Scientist: The target is a BadM/Rrf2 family transcriptional regulator from Spirochaetota: MDRIVAVSDTVNAGIHALALAEANGGSISAREAAERLQVSPSYLAKIMQKLAIKGLLTPTRGLGGGYALTKPAEQISCLEVLTLLEGDLPRRECLFAKAVCRTGTCALRTFCADTEKRLRTALETITVAAVARSF

The starting design is a 76-residue minibinder: SKEEQRREIREVIREAIRVIEEREKKPPNFLFALWASVFFENLVEFLEEEGLLDEEIERLLEELEELVERQERRLQ

The two are predicted to dock like this:
């Protein structure tokens, strides 16, 4: 199975849905978010439902359903969103050239592991609030 | 040996180039762009620390750098 960051399209959509809620005053409907992100409303609704089950969003009252952030966007890291949606980022020995990295030296495998560690650190640092400011 | 390591590194860089070029066929993705930047920065540090740079690797790194910067620009 593909272990490249590209398998995280769901995480990318989740991060941006949270960021849109922040930019929209703390809440947004799945339909409006999907329109803004140019994705199918049913796809995004499933992601937002999962975020609500995991505690980052709470449904708001009314027809059409909106979702509101449950805590300040500055307190929600991109890593938290990834972890809630996909589980922990597993340690990998190689990010995409799996056969090459598996046949390579210990130094190459260490490089791959360190790259994943650096990515995790960056995801811990970048908050939903920071992503929202890019709107 | 270092020559074997350089051969492996050239394969890794060519694969990274191929992967990023394929990703350009899809909409911009923040997580992919972040991964690409982190990968490139760490790769340059690794190659310098291990003494693995040569003329061909430097040319491949220049090509990879342009692709990584392009991923970042696509987010805007």

Where do they meet?

Colleague: The binder's first helix lies against target loop residues Phe96 and Leu108. Its second covers a largely hydrophobic helical surface that includes target Ile15, Phe111 and Leu119, bordered by Asp114 and Arg118. All structures and binding changes here are computed, not measured.

Scientist: Is mutating the binder with Val12Trp and Asn42Lys bad news for binding?

Colleague: Yes, the prediction is far worse. Binder Asn42 hydrogen-bonds to target Asp114, Thr115, Arg118 and the Phe111 backbone. Lysine touches them all without those bonds and brings positive charge near Arg118. Binder Trp12 adds bulk against target Val100 and Phe111, so either mutation could be responsible. The parent sequence, meaning the best design so far, changes only when a variant beats it.

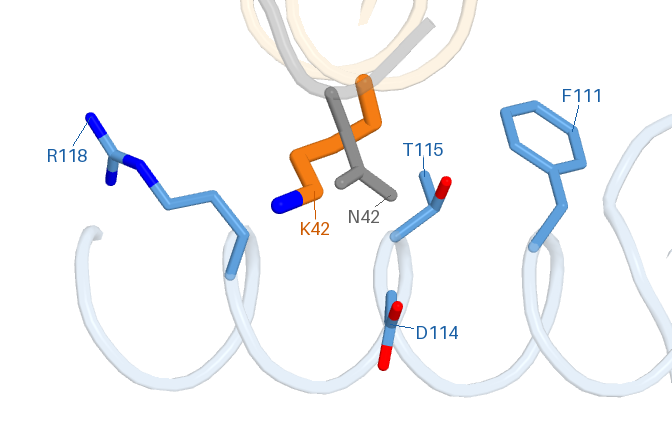
Asn42Lys beside target Phe111, Asp114, Thr115 and Arg118, with the old side chain gray, the new orange and the target blue. Dashes in these pictures mark polar contacts in a single prediction; only those that persist from model to model count as bonds in the text.

Scientist: Is Val19Ser with Leu31Lys and Leu34Met an upgrade over the parent sequence?

Colleague: No, it's a steep predicted downgrade, with no reliable bound arrangement. In the parent, binder Leu31 sits against target Val11 and Ile15, and binder Val19 against target Phe96. Burying a charge at one and losing hydrophobic surface at the other are plausible costs.

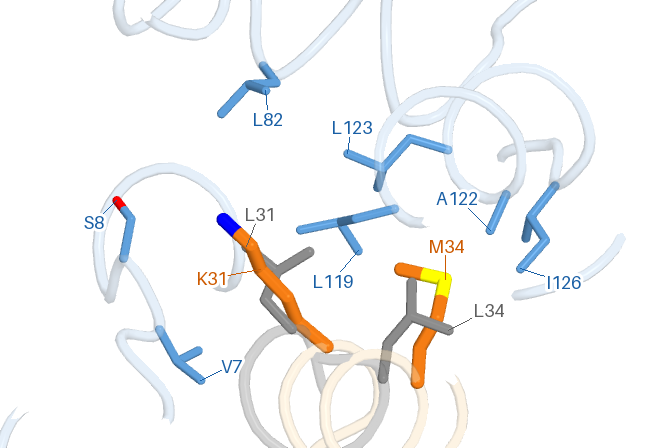
Leu31Lys and Leu34Met with target Val7, Ser8, Leu119 and Ile126.

Scientist: Does binding survive Ala16Gly and Phe39Arg intact?

Colleague: No, it's predicted to weaken. Glycine nearly loses target Phe96 and tends to loosen helices. Arginine keeps the old contacts with target Phe96, Phe111 and Thr115, but its charge probably suits that greasy setting poorly.

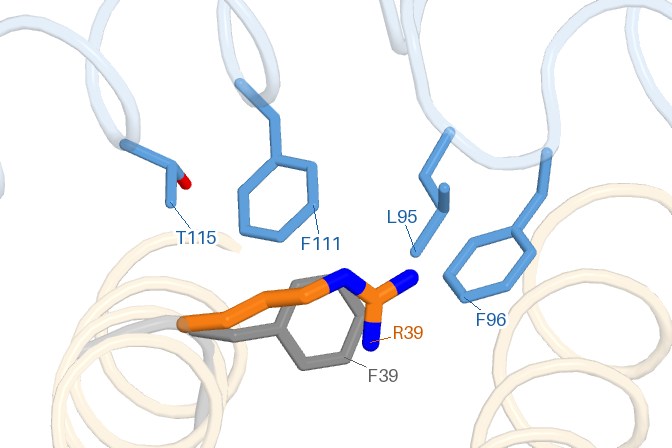
Phe39Arg with target Leu95, Phe96, Phe111 and Thr115.

Scientist: Do Leu34Met and Phe46Leu make this a weaker binder?

Colleague: Yes, weaker in the model. Methionine keeps the same target neighbours, including Leu119 and Ala122, while binder Leu46 stays on target Phe111 and trades Ala107 for Leu108. These contacts don't explain the decline.

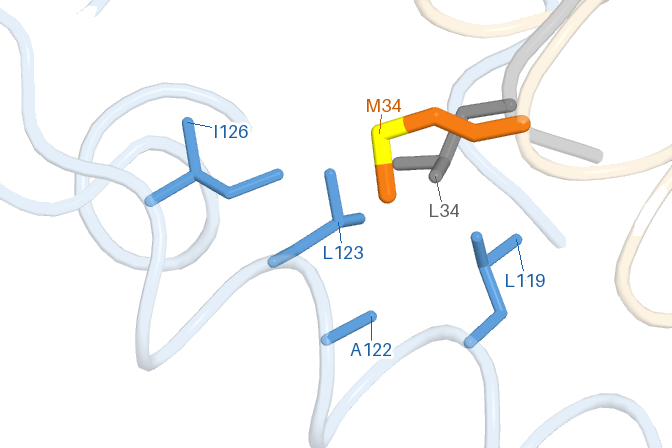
Leu34Met with target Leu119, Ala122, Leu123 and Ile126.

Scientist: Are Arg7Glu and Glu8Gln favourable for binding?

Colleague: They're predicted to be about neutral, so neither is kept. Binder position 7 has no lasting target contact either way. Position 8 moves its hydrogen bond from the backbone of target Thr105 to that of Val100, perhaps an even exchange.

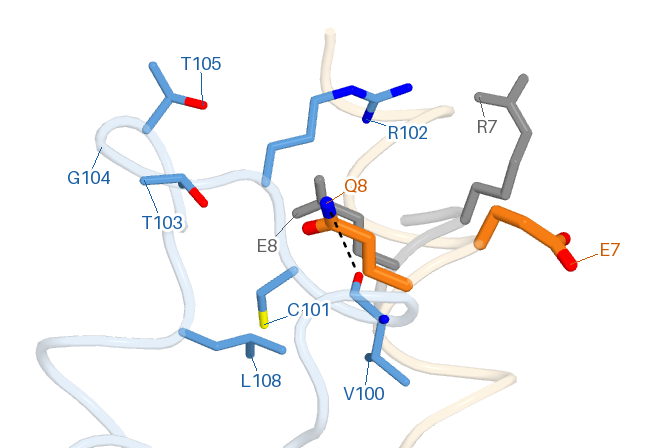
Glu8Gln and Arg7Glu with the target loop around Val100 and Thr105.

Scientist: Is Glu8Gln with Arg23Gln and Phe39Met bad news?

Colleague: Yes, modelled binding is worse. Binder position 23 loses its salt bridge to target Asp9, and binder Asn29 its hydrogen bond to the same residue. Gln8 only grazes the target loop, while the methionine retains target Phe111 but leaves Phe96 and Thr115. Any of these losses could contribute.

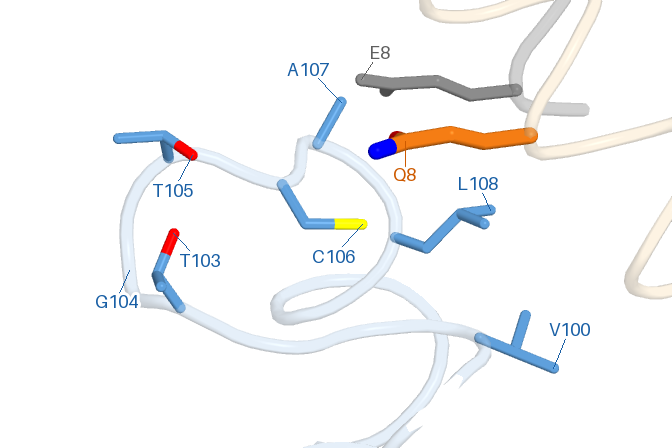
Glu8Gln with target Val100, Thr105, Ala107 and Leu108.

Scientist: Is Phe39Trp with Leu43Asn an upgrade?

Colleague: No, it's a large predicted downgrade, and the binder can't be placed with confidence. Both original side chains rest on target Phe111. A larger ring may crowd that spot, while asparagine offers a polar amide where leucine gives hydrophobic cover.

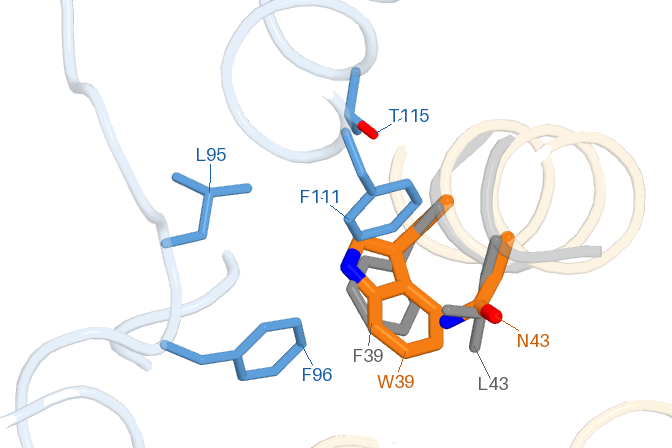
Phe39Trp and Leu43Asn with target Leu95, Phe96, Phe111 and Thr115.

Scientist: Does binding survive Phe30Met and Val38Ile intact?

Colleague: Yes, and it's predicted to improve, so both enter the parent sequence. Binder Met30 keeps its backbone hydrogen bond to target Asn12 and its contact with His16, and reaches Ile15 and Val131 instead of Ile126. Binder Ile38 adds target Leu119 alongside Arg118. Methionine's flexibility, isoleucine's extra carbon or both may improve the fit.

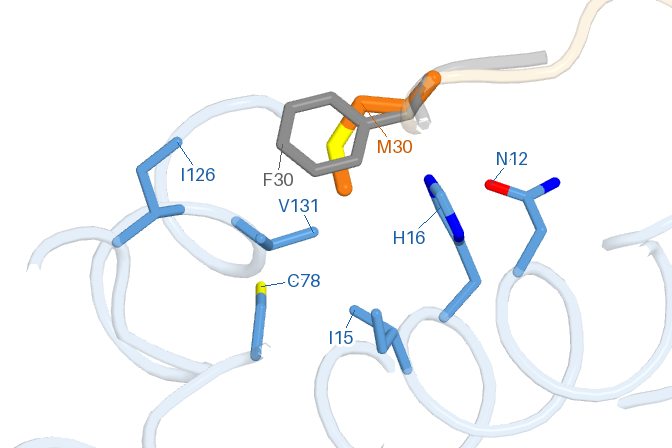
Phe30Met with target Asn12, Ile15, His16, Ile126 and Val131.

Scientist: Do Ile9Val, Phe39Met and Asn42Ala make it a weaker binder?

Colleague: No, a stronger one by prediction, and all three are carried forward. Binder Val9 still meets target Leu108, and binder Met39 narrows its contacts to target Phe111. Alanine gives up asparagine's hydrogen bonds but stays against target Phe111 and Arg118. Those bonds may not repay the cost of stripping water from the amide. Phe39Met also appears in an earlier losing variant, and no mutation earns the credit alone.

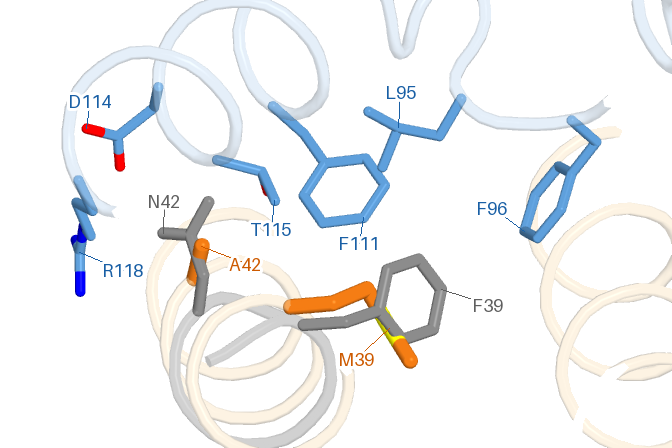
Asn42Ala and Phe39Met with target Phe96, Phe111, Thr115 and Arg118.

Scientist: Are Arg7Leu, Phe32Tyr and Phe46Met favourable?

Colleague: Neither favourable nor harmful in the model, so the parent stands. Binder Leu7 makes no steady contact, and the tyrosine leaves target Val7 to brush Asp2. Methionine keeps target Phe111 and swaps Leu108 for Ala107, suggesting that binder position 46 can manage without a ring.

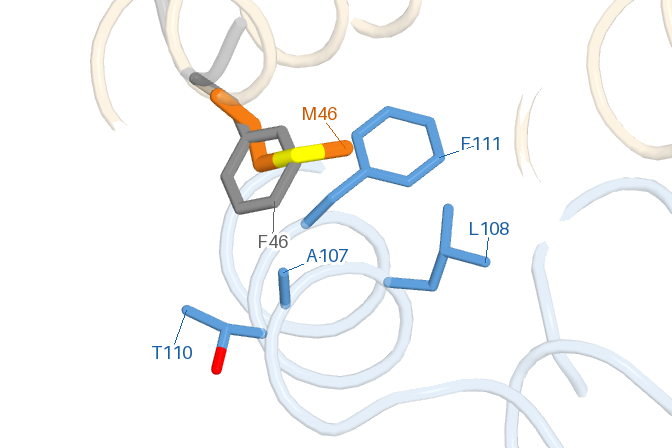
Phe46Met with target Ala107, Leu108, Thr110 and Phe111.

Scientist: Are Val19Phe and Met30Phe bad news?

Colleague: Yes, predicted binding falls. Binder position 19 shifts from target Phe96 to Leu95, and binder position 30 returns from target Val131 to Ile126. That fits a preference for methionine at 30, though the larger side chain at 19 could also be the cause.

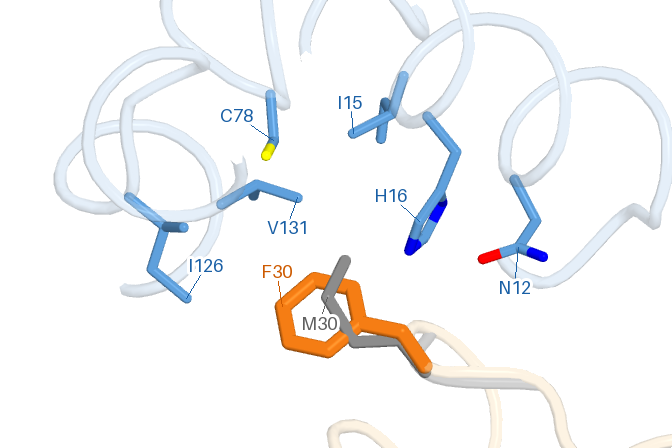
Met30Phe with target Asn12, His16, Ile126 and Val131.

Scientist: Is Phe32Asp with Trp35Met and Phe46Tyr an upgrade?

Colleague: No, it's a major computed downgrade. Aspartate loses target Val7, and methionine lies against target Val5, Ala6, Val7 and Leu119 without tryptophan's contact with Phe96. Binder Ala16 also leaves that ring. Tyrosine gains a hydrogen bond to the target's Ala107 backbone, but the lost aromatic packing may outweigh it.

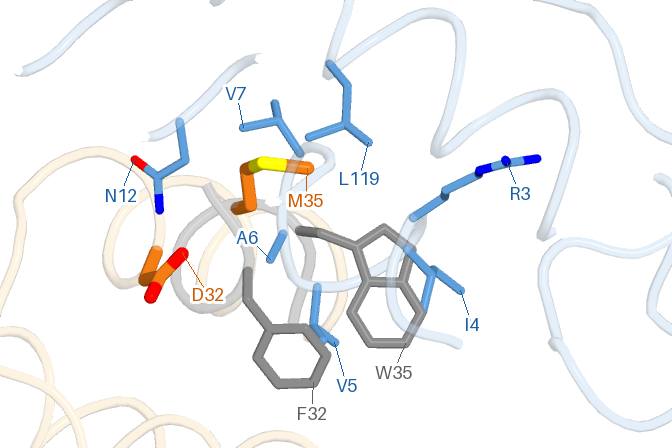
Trp35Met and Phe32Asp with target Val5, Ala6, Val7 and Leu119.

Scientist: Does binding survive Leu31Ala and Phe46Ile intact?

Colleague: No, it's expected to weaken sharply. Alanine loses target Val11, Asn12 and Ile15, touching only Val7, whereas isoleucine retains target Leu108 and Phe111. That points toward an unfilled space at binder position 31, without clearing the isoleucine.

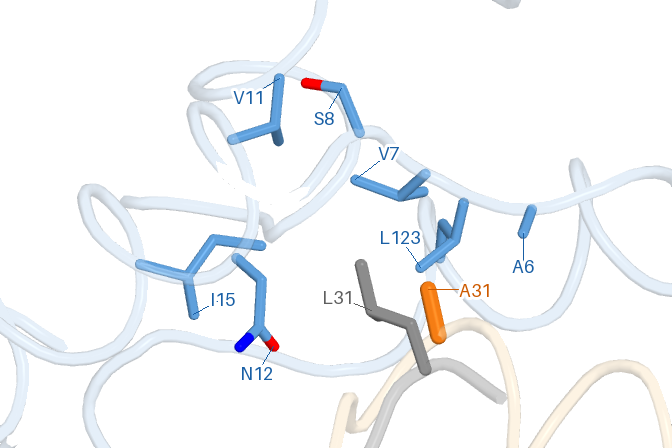
Leu31Ala with target Val7, Val11, Asn12 and Ile15.

Scientist: Do Glu4Gln and Ala42Leu make it a weaker binder?

Colleague: Yes, the prediction is weaker. Binder position 4 has no stable contact before or after. Leucine keeps target Phe111 but exchanges Arg118 for Asp114 and Thr115, and may be too bulky and greasy for those polar neighbours.

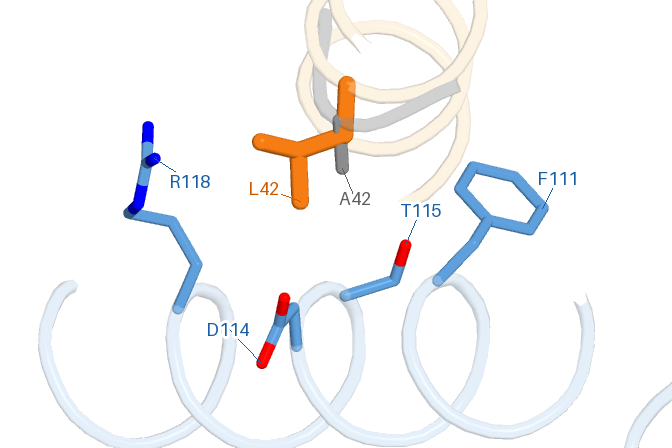
Ala42Leu with target Phe111, Asp114, Thr115 and Arg118.

Scientist: Are Ala16Met and Glu45Trp favourable?

Colleague: No, they're computed to be unfavourable. Tryptophan removes a like-charge pairing with target Asp114 but also the salt bridge to Arg118, and scarcely reaches either. Methionine extends from target Phe96 to Phe111 as well. The lost bridge or crowding around those rings could explain it.

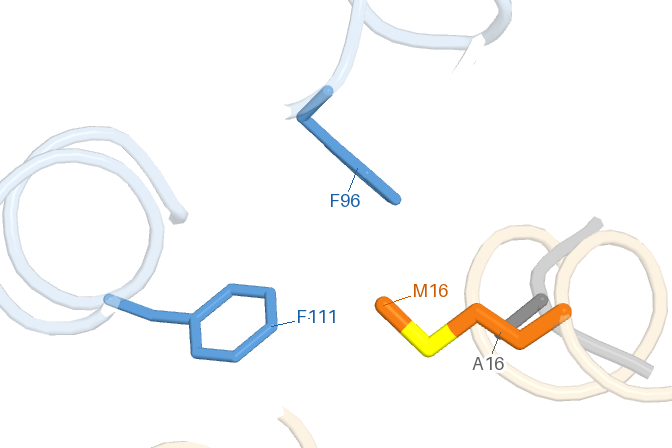
Ala16Met with target Phe96 and Phe111.

Scientist: Are Gln5Gly, Asn29Leu and Ala42Thr bad news?

Colleague: Yes, modelled binding declines. Glycine loses target Ala107. Leucine cannot make asparagine's hydrogen bond to target Asp9 and moves from Asn12 to His16. Threonine adds contact with target Asp114, and the result is again consistent with limited room at binder position 42.

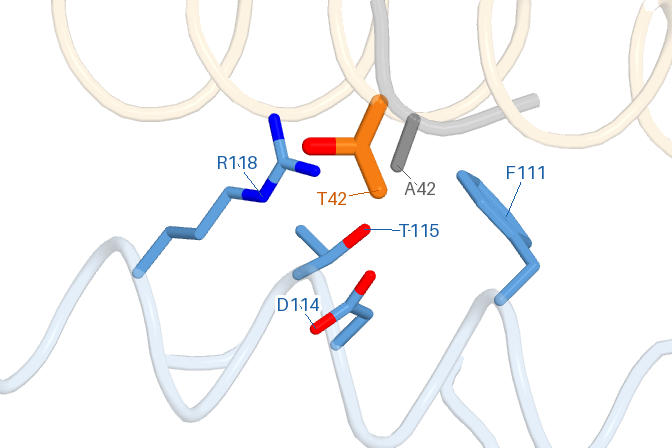
Ala42Thr with target Phe111, Asp114, Thr115 and Arg118.

Scientist: Is Glu41Phe with Leu43Arg an upgrade?

Colleague: No, it's a severe predicted downgrade, with no trustworthy complex. In the parent, binder Glu41 only skims target Arg118, whereas binder Leu43 rests on target Phe111. Like the earlier asparagine, arginine probably spoils that hydrophobic contact, though neither is tested alone.

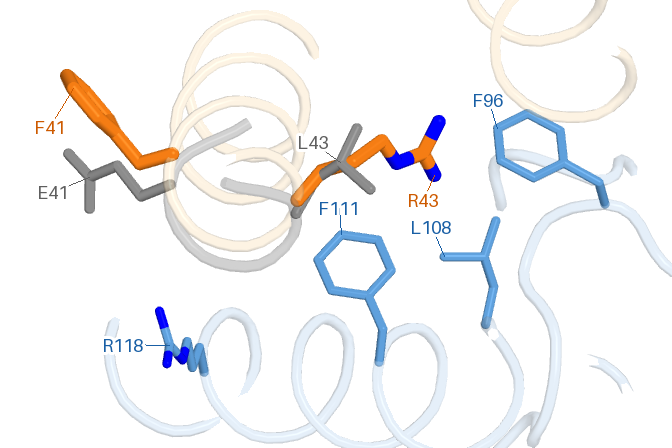
Leu43Arg and Glu41Phe with target Phe96, Leu108, Phe111 and Arg118.

Scientist: Does binding survive Val9Thr, Pro28Glu and Phe32Glu intact?

Colleague: No, it weakens greatly in the model. Threonine hardly reaches target Leu108, and neither glutamate holds a contact, so the packing against target Val7 disappears. Binder Asn29 also loses its bond to target Asp9. Replacing proline may loosen the binder's loop, and the added acids may repel that aspartate.

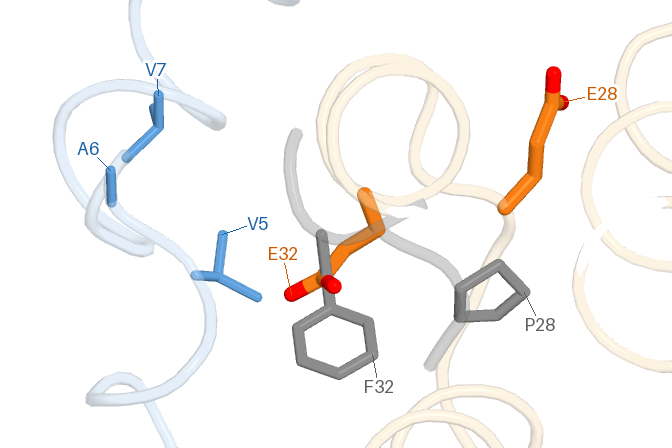
Phe32Glu and Pro28Glu with target Val5, Ala6 and Val7.

Scientist: Which design comes out best?

Colleague: The one carrying Ile9Val, Phe30Met, Val38Ile, Phe39Met and Asn42Ala. It has a confidently modelled interface and is predicted to bind better than the start: SKEEQRREVREVIREAIRVIEEREKKPPNMLFALWASIMFEALVEFLEEEGLLDEEIERLLEELEELVERQERRLQ

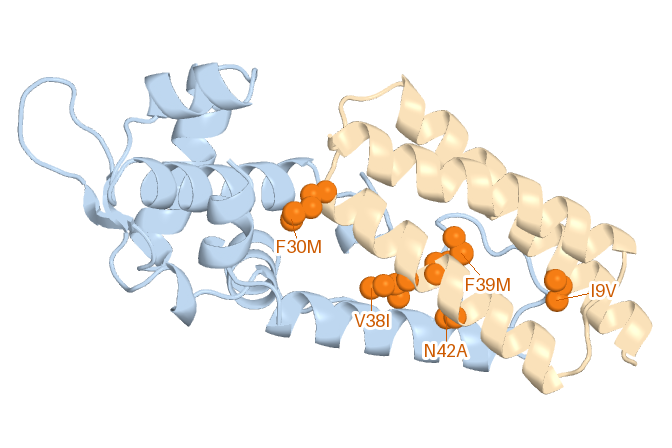
The final complex, with the target pale blue, the binder pale orange and side chains that differ from the start as orange spheres.

Scientist: What does this target want from a binder?

Colleague: The predictions favour a closely fitted hydrophobic face, though grouped mutations make each position's preference an inference. Binder Leu31 covers target Val11 and Ile15, while binder Leu34 and Ile38 meet target Leu119. Target Phe96 takes binder Ala16, Val19 and the large aromatic Trp35. Target Phe111 takes binder Met39, Leu43 and Phe46, with methionine apparently tolerated at 46. Flexible methionine suits binder position 30, and small alanine suits 42.

At the edges, the predictions favour keeping polar partners: binder Arg23 and Asn29 for target Asp9, and binder Glu45 for target Arg118. On the binder, they argue against charge at 31 or 39, polar residues at 43, acids at 32, shrinking 31 or 35, and bulk at 42. Extra contacts or hydrogen bonds alone don't ensure better predicted binding.